Reshaping an antibody against a MoaD/ThiS family protein

A tryptophan, with its broad aromatic ring, sits in a short helical stretch of our target, a bacterial MoaD/ThiS family protein. Around it lie other helical residues, several loops and part of a sheet. The binder is an antibody Fv, made of the variable domains VH and VL. Every structure and binding outcome here is a computer prediction, not a measurement.

Target sequence: MQVNVKLLGWMREFLGDGIAHFDDKDFELAEGHTLGELINTLGFRTETPFMTMQNGDRVVDSVLDTTVIKDGDKIVFVPPLKGG

Starting design: VH: QVQLVQSGAEVKKPGASVKVSCKASGYTFTSHLIHWVRQAPGQGLEWMGTISPDDDYENYAQKFQGRVSMTRDTSTSTVYMELSSLRYEDTAVYYCARRSYYYINLTIPRLIQAFAYWGQGTLVTVSS VL: QSVLTQPASVSGSPGQSITISCTGTSSDIGDNDYLSWYQQHPGKAPKLMIYEVSKRPSGVSSRFSGSKSGNTASLTISGLQAEDEADYYCFSARGNNRFVFGGGTKLTVL

This is the structural model for those sequences.
Amino acid sequence: MQVNVKLLGWMREFLGDGIAHFDDKDFELAEGHTLGELINTLGFRTETPFMTMQNGDRVVDSVLDTTVIKDGDKIVFVPPLKGG
Amino acid sequence: QVQLVQSGAEVKKPGASVKVSCKASGYTFTSHLIHWVRQAPGQGLEWMGTISPDDDYENYAQKFQGRVSMTRDTSTSTVYMELSSLRYEDTAVYYCARRSYYYINLTIPRLIQAFAYWGQGTLVTVSS
Amino acid sequence: QSVLTQPASVSGSPGQSITISCTGTSSDIGDNDYLSWYQQHPGKAPKLMIYEVSKRPSGVSSRFSGSKSGNTASLTISGLQAEDEADYYCFSARGNNRFVFGGGTKLTVL
Repeated sequence: MQVNVKLLGWMREFLGDGIAHFDDKDFELAEGHTLGELINTLGFRTETPFMTMQNGDRVVDSVLDTTVIKDGDKIVFVPPLKGG
Repeated sequence: QVQLVQSGAEVKKPGASVKVSCKASGYTFTSHLIHWVRQAPGQGLEWMGTISPDDDYENYAQKFQGRVSMTRDTSTSTVYMELSSLRYEDTAVYYCARRSYYYINLTIPRLIQAFAYWGQGTLVTVSS
Repeated sequence: QSVLTQPASVSGSPGQSITISCTGTSSDIGDNDYLSWYQQHPGKAPKLMIYEVSKRPSGVSSRFSGSKSGNTASLTISGLQAEDEADYYCFSARGNNRFVFGGGTKLTVL
């Protein structure tokens, strides 16, 4: 299945070489892939905290490992808001 | 190919500031964080902080909070590290460094969480 | 504050194998797979030898291997050669805000 992924700000480094500001990337993923599996595959699970959006809706951290990605989904990961 | 080229050695007095440059080439400058690592003579490596070259993100090791400032100039693909209120113990070689990737199935990037590309180092000597 | 502990020095003869240890906390080592090893010759920048516990960058000899057991990471160098004489640093990365080097180990090849 095809999934569109965008990482904002400094998290863009996890999308690979040459990703410009606000650019996204399409991935071919296996059917039944979860948001948690996508995060682990790209290697930023330990970047805390970040916000996950699936098709414009926030997905809270506690359900990432059980939230299934569907063909054509648009996923956005947002770094934490600045503190202070 | 990725290259990080740093400014030359400096001698400073205690209480002064130093600004070291790191000029990047061979890659898309705005897409990668630059890290700074120092090494005092005969001592180990110490991470100082990181800067994003195209947004507001910067992160400094707590030891250097208030004394270190990192800036960039995208028109010259250059990052700067400035250390103020210098002390004798700040005598060190200062390195800039960048992370690299491997690819799963040739298509899925995995950021290597270590510094694969290093500048040649800049010796800063703090002496009266 | 968390410190990665390495022996100050190790030595071996040409052709032997040696192991350099790196001990830390569960958060830095035991529960973290972003562990790396650097080789540094005098006057040179560090060179990445091992990442993600046991993986080698392209161009690094298979004589270098890495492993982890509990809170101890290990670098093993087999078939010691004179050019292996250098300083070796373990390294742990956790999140975008914690990057820690071990104190370093001087390897002498006798």

Numbering runs sequentially along each chain and follows no antibody scheme. Binder residues are marked VH or VL, and unmarked residues belong to the target. Each trial makes one or more swaps in the parent, the best design so far.

The first trial evaluates VH p.Leu111Lys with VL p.Tyr34Leu, and this binder is predicted to bind far more weakly than the parent. VH Leu111, in CDR-H3, packs against the target's Glu13 and Phe14, while VL Tyr34, in CDR-L1, hydrogen-bonds to the Gly43 backbone. The variant has no reliable pose. A charge beside Phe14 or the missing hydroxyl could be responsible, but the pair cannot tell us which.

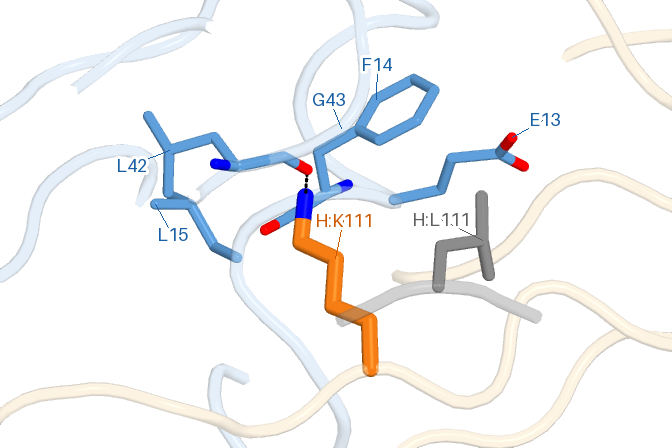
VH p.Leu111Lys near Glu13 and Phe14, with the old side chain in gray, the new one in orange and target residues in blue. Here and below, any dashes link polar atoms that lie close in one sampled model; the discussion ignores those that don't recur across predictions.

Next we model VH p.His32Phe, which appears to leave binding about the same. In CDR-H1, the histidine touches Asp17 and hydrogen-bonds to it. Phenylalanine cannot make that bond, but lies against Glu13, Gly16 and Asp17, while VH Thr28 picks up hydrogen bonds to Asp17. Gains and losses seem to cancel, and the parent stays.

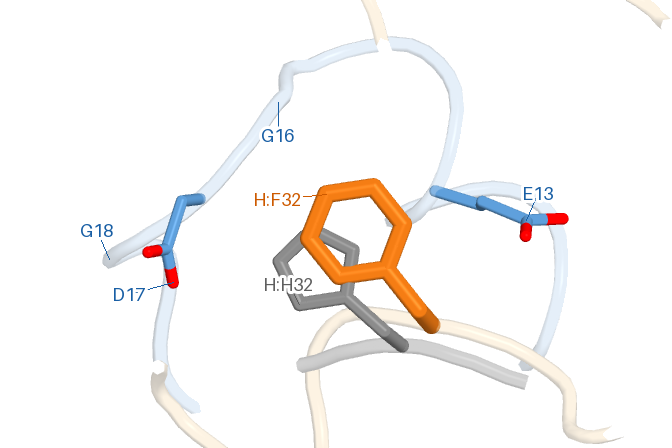
VH p.His32Phe with Glu13, Gly16, Asp17 and Gly18.

In our computational screen, VH p.Ile104Asp is predicted to make little difference to binding. This CDR-H3 isoleucine only grazes Thr41, and the aspartate finds no lasting partner. Such a peripheral position probably has little to lose, even when its chemistry changes sharply. We keep the isoleucine.

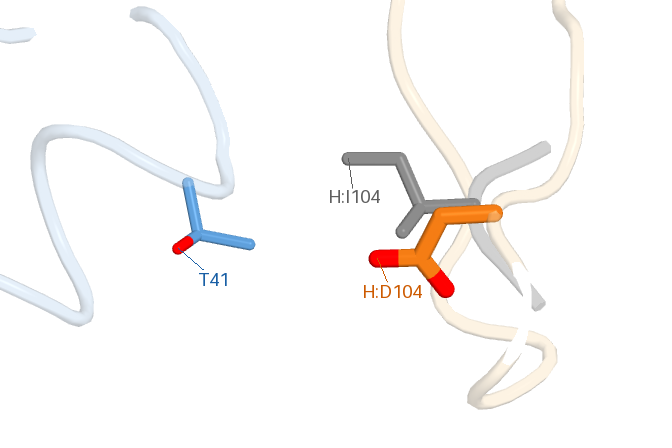
VH p.Ile104Asp beside Thr41.

The next entry, VH p.Pro109Glu, is a predicted improvement on the parent. The CDR-H3 proline rests against Leu15, Gly16, Phe27 and Leu42. Glutamate gives up that packing for a salt bridge to Lys25, on a target strand, and a hydrogen bond to the Asp17 backbone. These polar links apparently outweigh both the lost packing and the nearby negative charge of Asp17. This design becomes the parent.

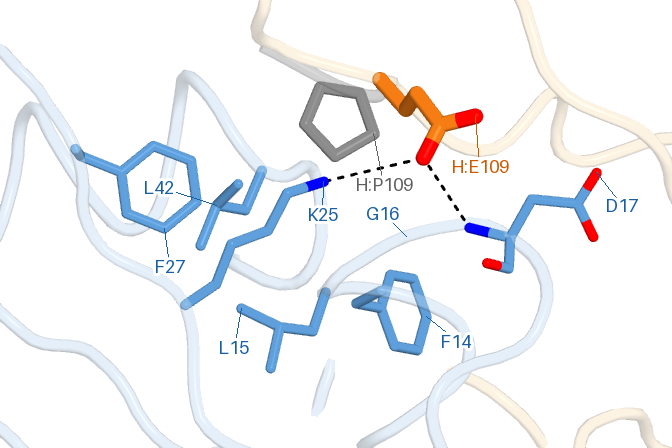
VH p.Pro109Glu with Leu15, Gly16, Asp17, Lys25, Phe27 and Leu42.

Set against the new parent, VH p.Tyr101Trp underperforms in the prediction. The CDR-H3 tyrosine packs on Glu13, Gly16 and Asp17 and hydrogen-bonds to the backbone of the first two. Tryptophan touches and bonds to Asp17 alone, and a salt bridge from VH Arg98 to Asp17 disappears. The larger ring seems a poorer match for the place where the target's helix runs into a loop.

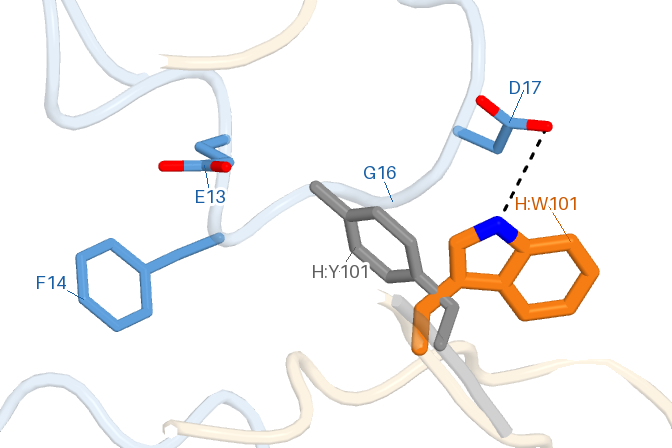
VH p.Tyr101Trp with Glu13, Phe14, Gly16 and Asp17.

When VH p.Ser31Glu is modeled, the complex is greatly destabilized. The CDR-H1 serine sits against Gly18 and hydrogen-bonds to the Ile19 backbone. With glutamate, no dependable pose emerges. A residue this close to the target's main chain may lack room for a long side chain, particularly an acidic one near Asp17.

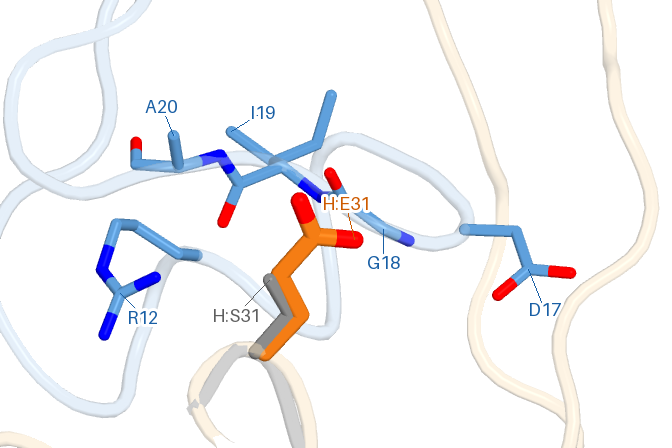
VH p.Ser31Glu laid onto the parent's pose, with Arg12, Asp17, Gly18 and Ile19.

We evaluate VH p.Tyr57Arg with VH p.Arg110Asp, and expect much weaker binding than the parent's. VH Tyr57, in CDR-H2, packs on Trp10, and VH Arg110, in CDR-H3, hydrogen-bonds to the backbone of Asn40 and Thr41. The variant cannot be placed with confidence. One swap removes an aromatic partner for Trp10, and the other puts a negative charge near backbone carbonyls at a helix end. Either could do the damage.

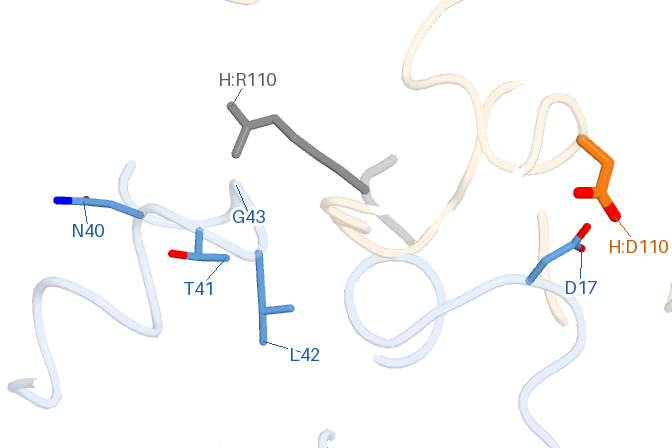
VH p.Arg110Asp laid onto the parent's pose, with Asn40, Thr41, Leu42 and Gly43.

Modeled together, VH p.Leu111Pro and VL p.Ala93Ser appear to impair binding severely. VL Ala93, in CDR-L3, makes no stable contact, whereas VH Leu111 covers Glu13 and Phe14. The variant's pose is too uncertain to read. Proline shortens the side chain and constrains the backbone, making it the likelier cause, though this trial does not isolate it.

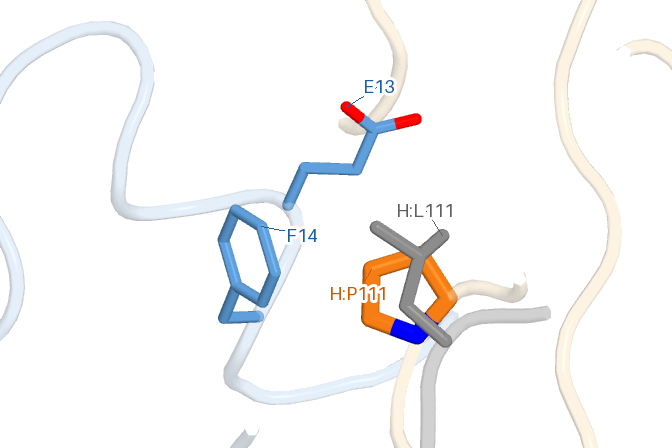
VH p.Leu111Pro with Glu13 and Phe14.

The screen predicts that VL p.Asn97Phe strengthens binding. The CDR-L3 asparagine has no consistent contact, but phenylalanine reaches Trp10. VH Leu33 now also packs on that tryptophan, while VL Asn96 lets go of it. Enclosing a large aromatic ring with nonpolar side chains is a plausible source of the gain, and the swap joins the parent.

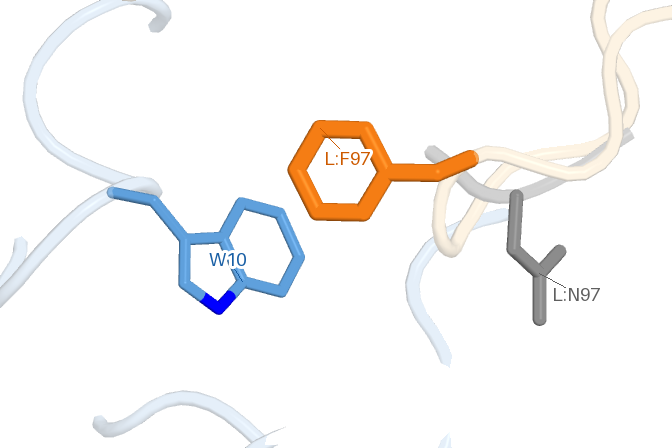
VL p.Asn97Phe beside Trp10.

Another entry, VH p.Arg99Leu, is computed to be a large regression from the parent. This CDR-H3 arginine forms a salt bridge with Glu13, and leucine yields no trustworthy pose. Several binder residues surround Glu13, so removing its positive partner probably leaves a costly, partly buried charge.

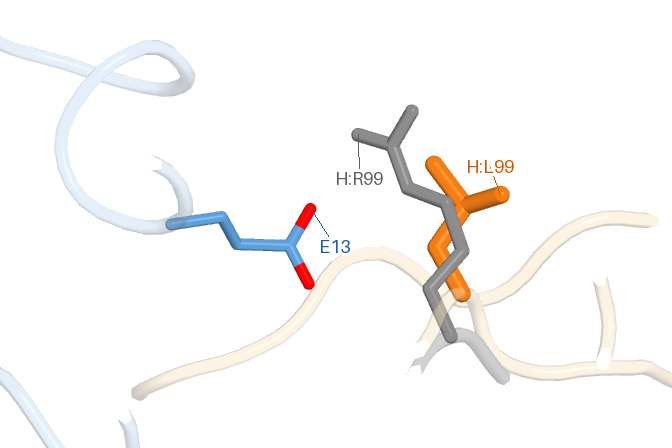
VH p.Arg99Leu laid onto the parent's pose, with Glu13.

The pair VH p.Thr30Asp and VH p.Asp55Ala falls far short of the parent in predicted binding. VH Thr30, in CDR-H1, bonds to Arg12 through its backbone. VH Asp55, in CDR-H2, forms a salt bridge with Arg12 and touches His21. No clear pose survives. Alanine cannot supply that bridge, and the added aspartate evidently does not rescue the design, but we cannot divide the blame.

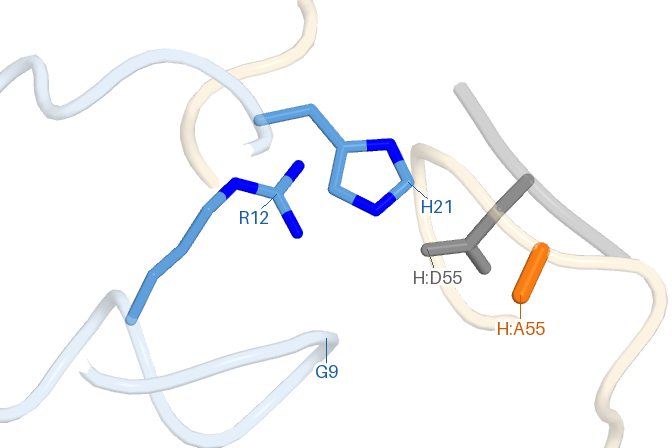
VH p.Asp55Ala laid onto the parent's pose, with Gly9, Arg12 and His21.

Modeling VL p.Phe97Thr gives a much less stable complex. The phenylalanine's packing on Trp10 is lost, and threonine merely brushes Glu47. The binder shifts, also losing the link from VH Ser31 to Gly18 and the salt bridge from VH Arg98 to Asp17. Asparagine and threonine, both small and polar, each fare worse here than phenylalanine, which suggests that reaching Trp10 with a ring matters.

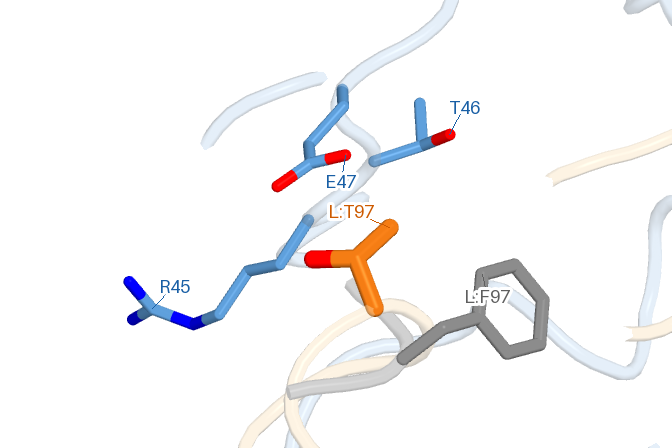
VL p.Phe97Thr with Arg45, Thr46 and Glu47, the old binder laid onto the new pose.

We then evaluate VH p.Leu33Arg, which is predicted to bind far more weakly than the parent. The CDR-H1 leucine packs on Trp10 and Glu13, and its backbone bonds to Glu13. Arginine contacts Asp17 instead, in a shifted pose that breaks the links from VH Thr30 to Arg12 and VH Ser31 to Gly18. New contacts form, but do not compensate. Despite the acidic neighborhood, this spot seems to need a compact nonpolar side chain.

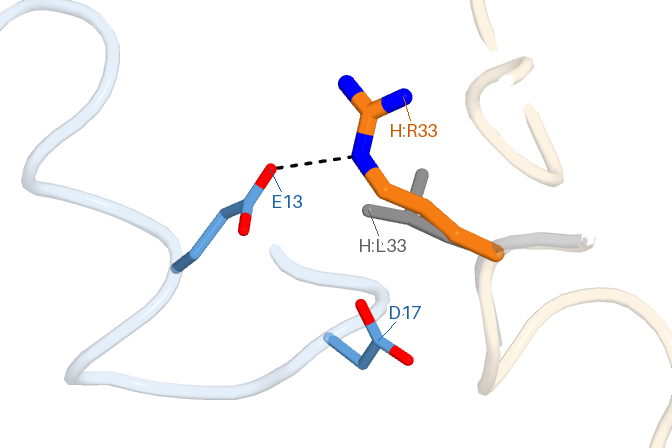
VH p.Leu33Arg with Glu13 and Asp17, the old binder laid onto the new pose.

Here we model VH p.Gln113Phe, and it appears to impair binding. The CDR-H3 glutamine both packs on Phe14 and hydrogen-bonds to the Gly43 backbone. Phenylalanine keeps only the packing. The lost bond is the simplest explanation, and it shows why an aromatic neighbor does not always call for an aromatic partner.

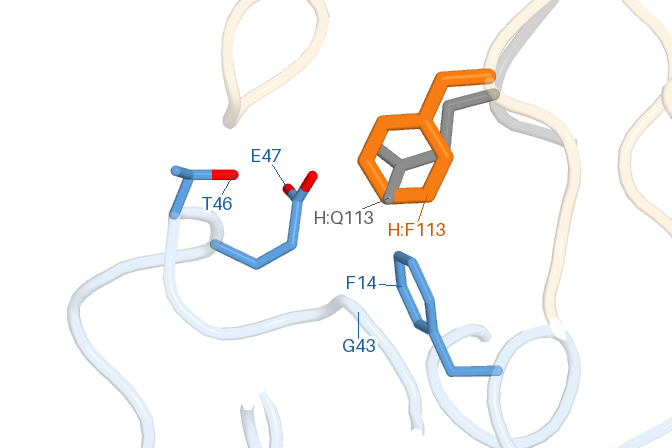
VH p.Gln113Phe with Phe14, Gly43, Thr46 and Glu47.

In the screen, VH p.Leu111Ile is predicted to weaken binding drastically. Leucine's packing on Glu13 and Phe14 gives way to no credible pose, and this time there is no second swap. Isoleucine is just as large and nonpolar, but branches closer to the backbone. The position therefore seems to demand leucine's shape, which also fits the lysine and proline results.

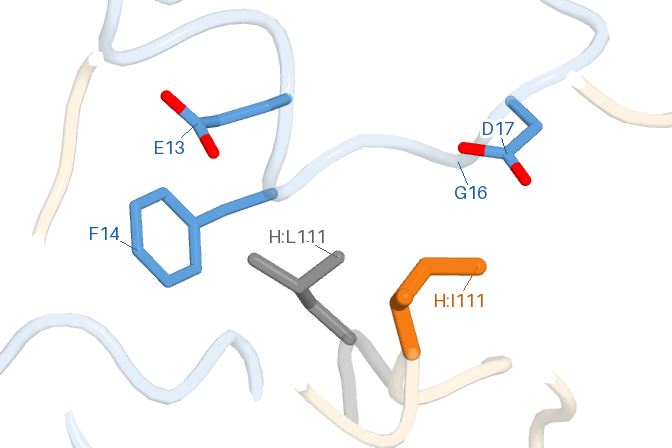
VH p.Leu111Ile with Glu13, Phe14, Gly16 and Asp17.

The entry combining VL p.Arg94Pro and VL p.Asn96His is a predicted improvement on the parent. Both lie in CDR-L3. At VL position 94, arginine and proline alike only skim Thr46. VL His96 keeps the asparagine's contacts with Glu47 and the Thr48 backbone, and adds a hydrogen bond to the Thr46 backbone. That bond may help, and proline may stiffen the loop, but neither swap is tested alone. Both are carried forward.

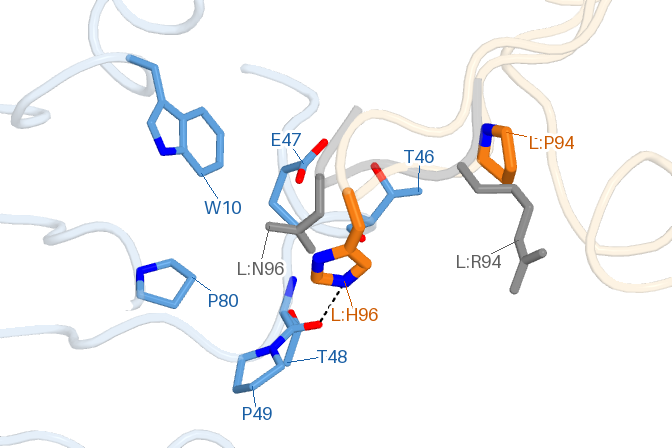
VL p.Asn96His and VL p.Arg94Pro with Trp10, Thr46, Glu47, Thr48 and Pro49.

Against this parent, VH p.Thr107Met comes out about level in predicted binding. Threonine and methionine both make only glancing contact with Lys25, so this CDR-H3 position seems to contribute little. The parent is retained.

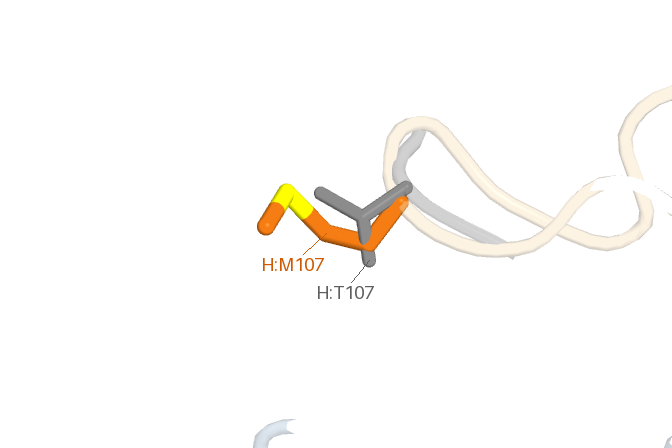
VH p.Thr107Met, with no target residue close enough to be drawn.

The best design carries VH p.Pro109Glu, VL p.Arg94Pro, VL p.Asn96His and VL p.Asn97Phe. It is predicted to bind far better than the starting design, and its interface is modeled with confidence.

Final design: VH: QVQLVQSGAEVKKPGASVKVSCKASGYTFTSHLIHWVRQAPGQGLEWMGTISPDDDYENYAQKFQGRVSMTRDTSTSTVYMELSSLRYEDTAVYYCARRSYYYINLTIERLIQAFAYWGQGTLVTVSS VL: QSVLTQPASVSGSPGQSITISCTGTSSDIGDNDYLSWYQQHPGKAPKLMIYEVSKRPSGVSSRFSGSKSGNTASLTISGLQAEDEADYYCFSAPGHFRFVFGGGTKLTVL

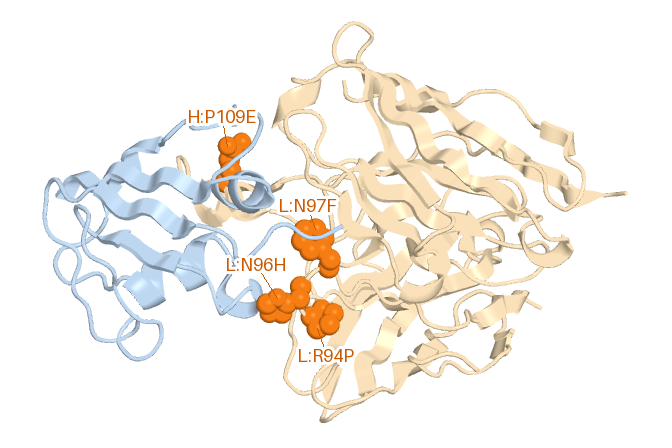
The whole final complex, with the target in pale blue, the binder in pale orange and side chains that differ from the start as orange spheres.

For this target, the predictions favor nonpolar cover over the Trp10 helix, with matched charges around it. Trp10 is best served by an aromatic at VL 97 and leucine at VH 33, alongside VH Tyr57, and Phe14 by leucine at VH 111. Glu13 wants arginine at VH 99, Lys25 pairs with glutamate at VH 109, and Arg12 meets aspartates at VH 54 and 55.

The models also favor hydrogen bonds to the target's backbone, from a small serine at VH 31, tyrosine at VH 101 and glutamine at VH 113. VH Arg110, VL Tyr34 and VL His96 make similar bonds, though each is changed only as part of a pair. VH 32 accepts either ring tried, and peripheral VH 104 and 107 look tolerant. The predictions argue against charged replacements at VH 31 or 33, removing Glu13's partner, small polar residues at VL 97, trading backbone bonds for bigger rings, and treating isoleucine as a safe stand-in for leucine at VH 111.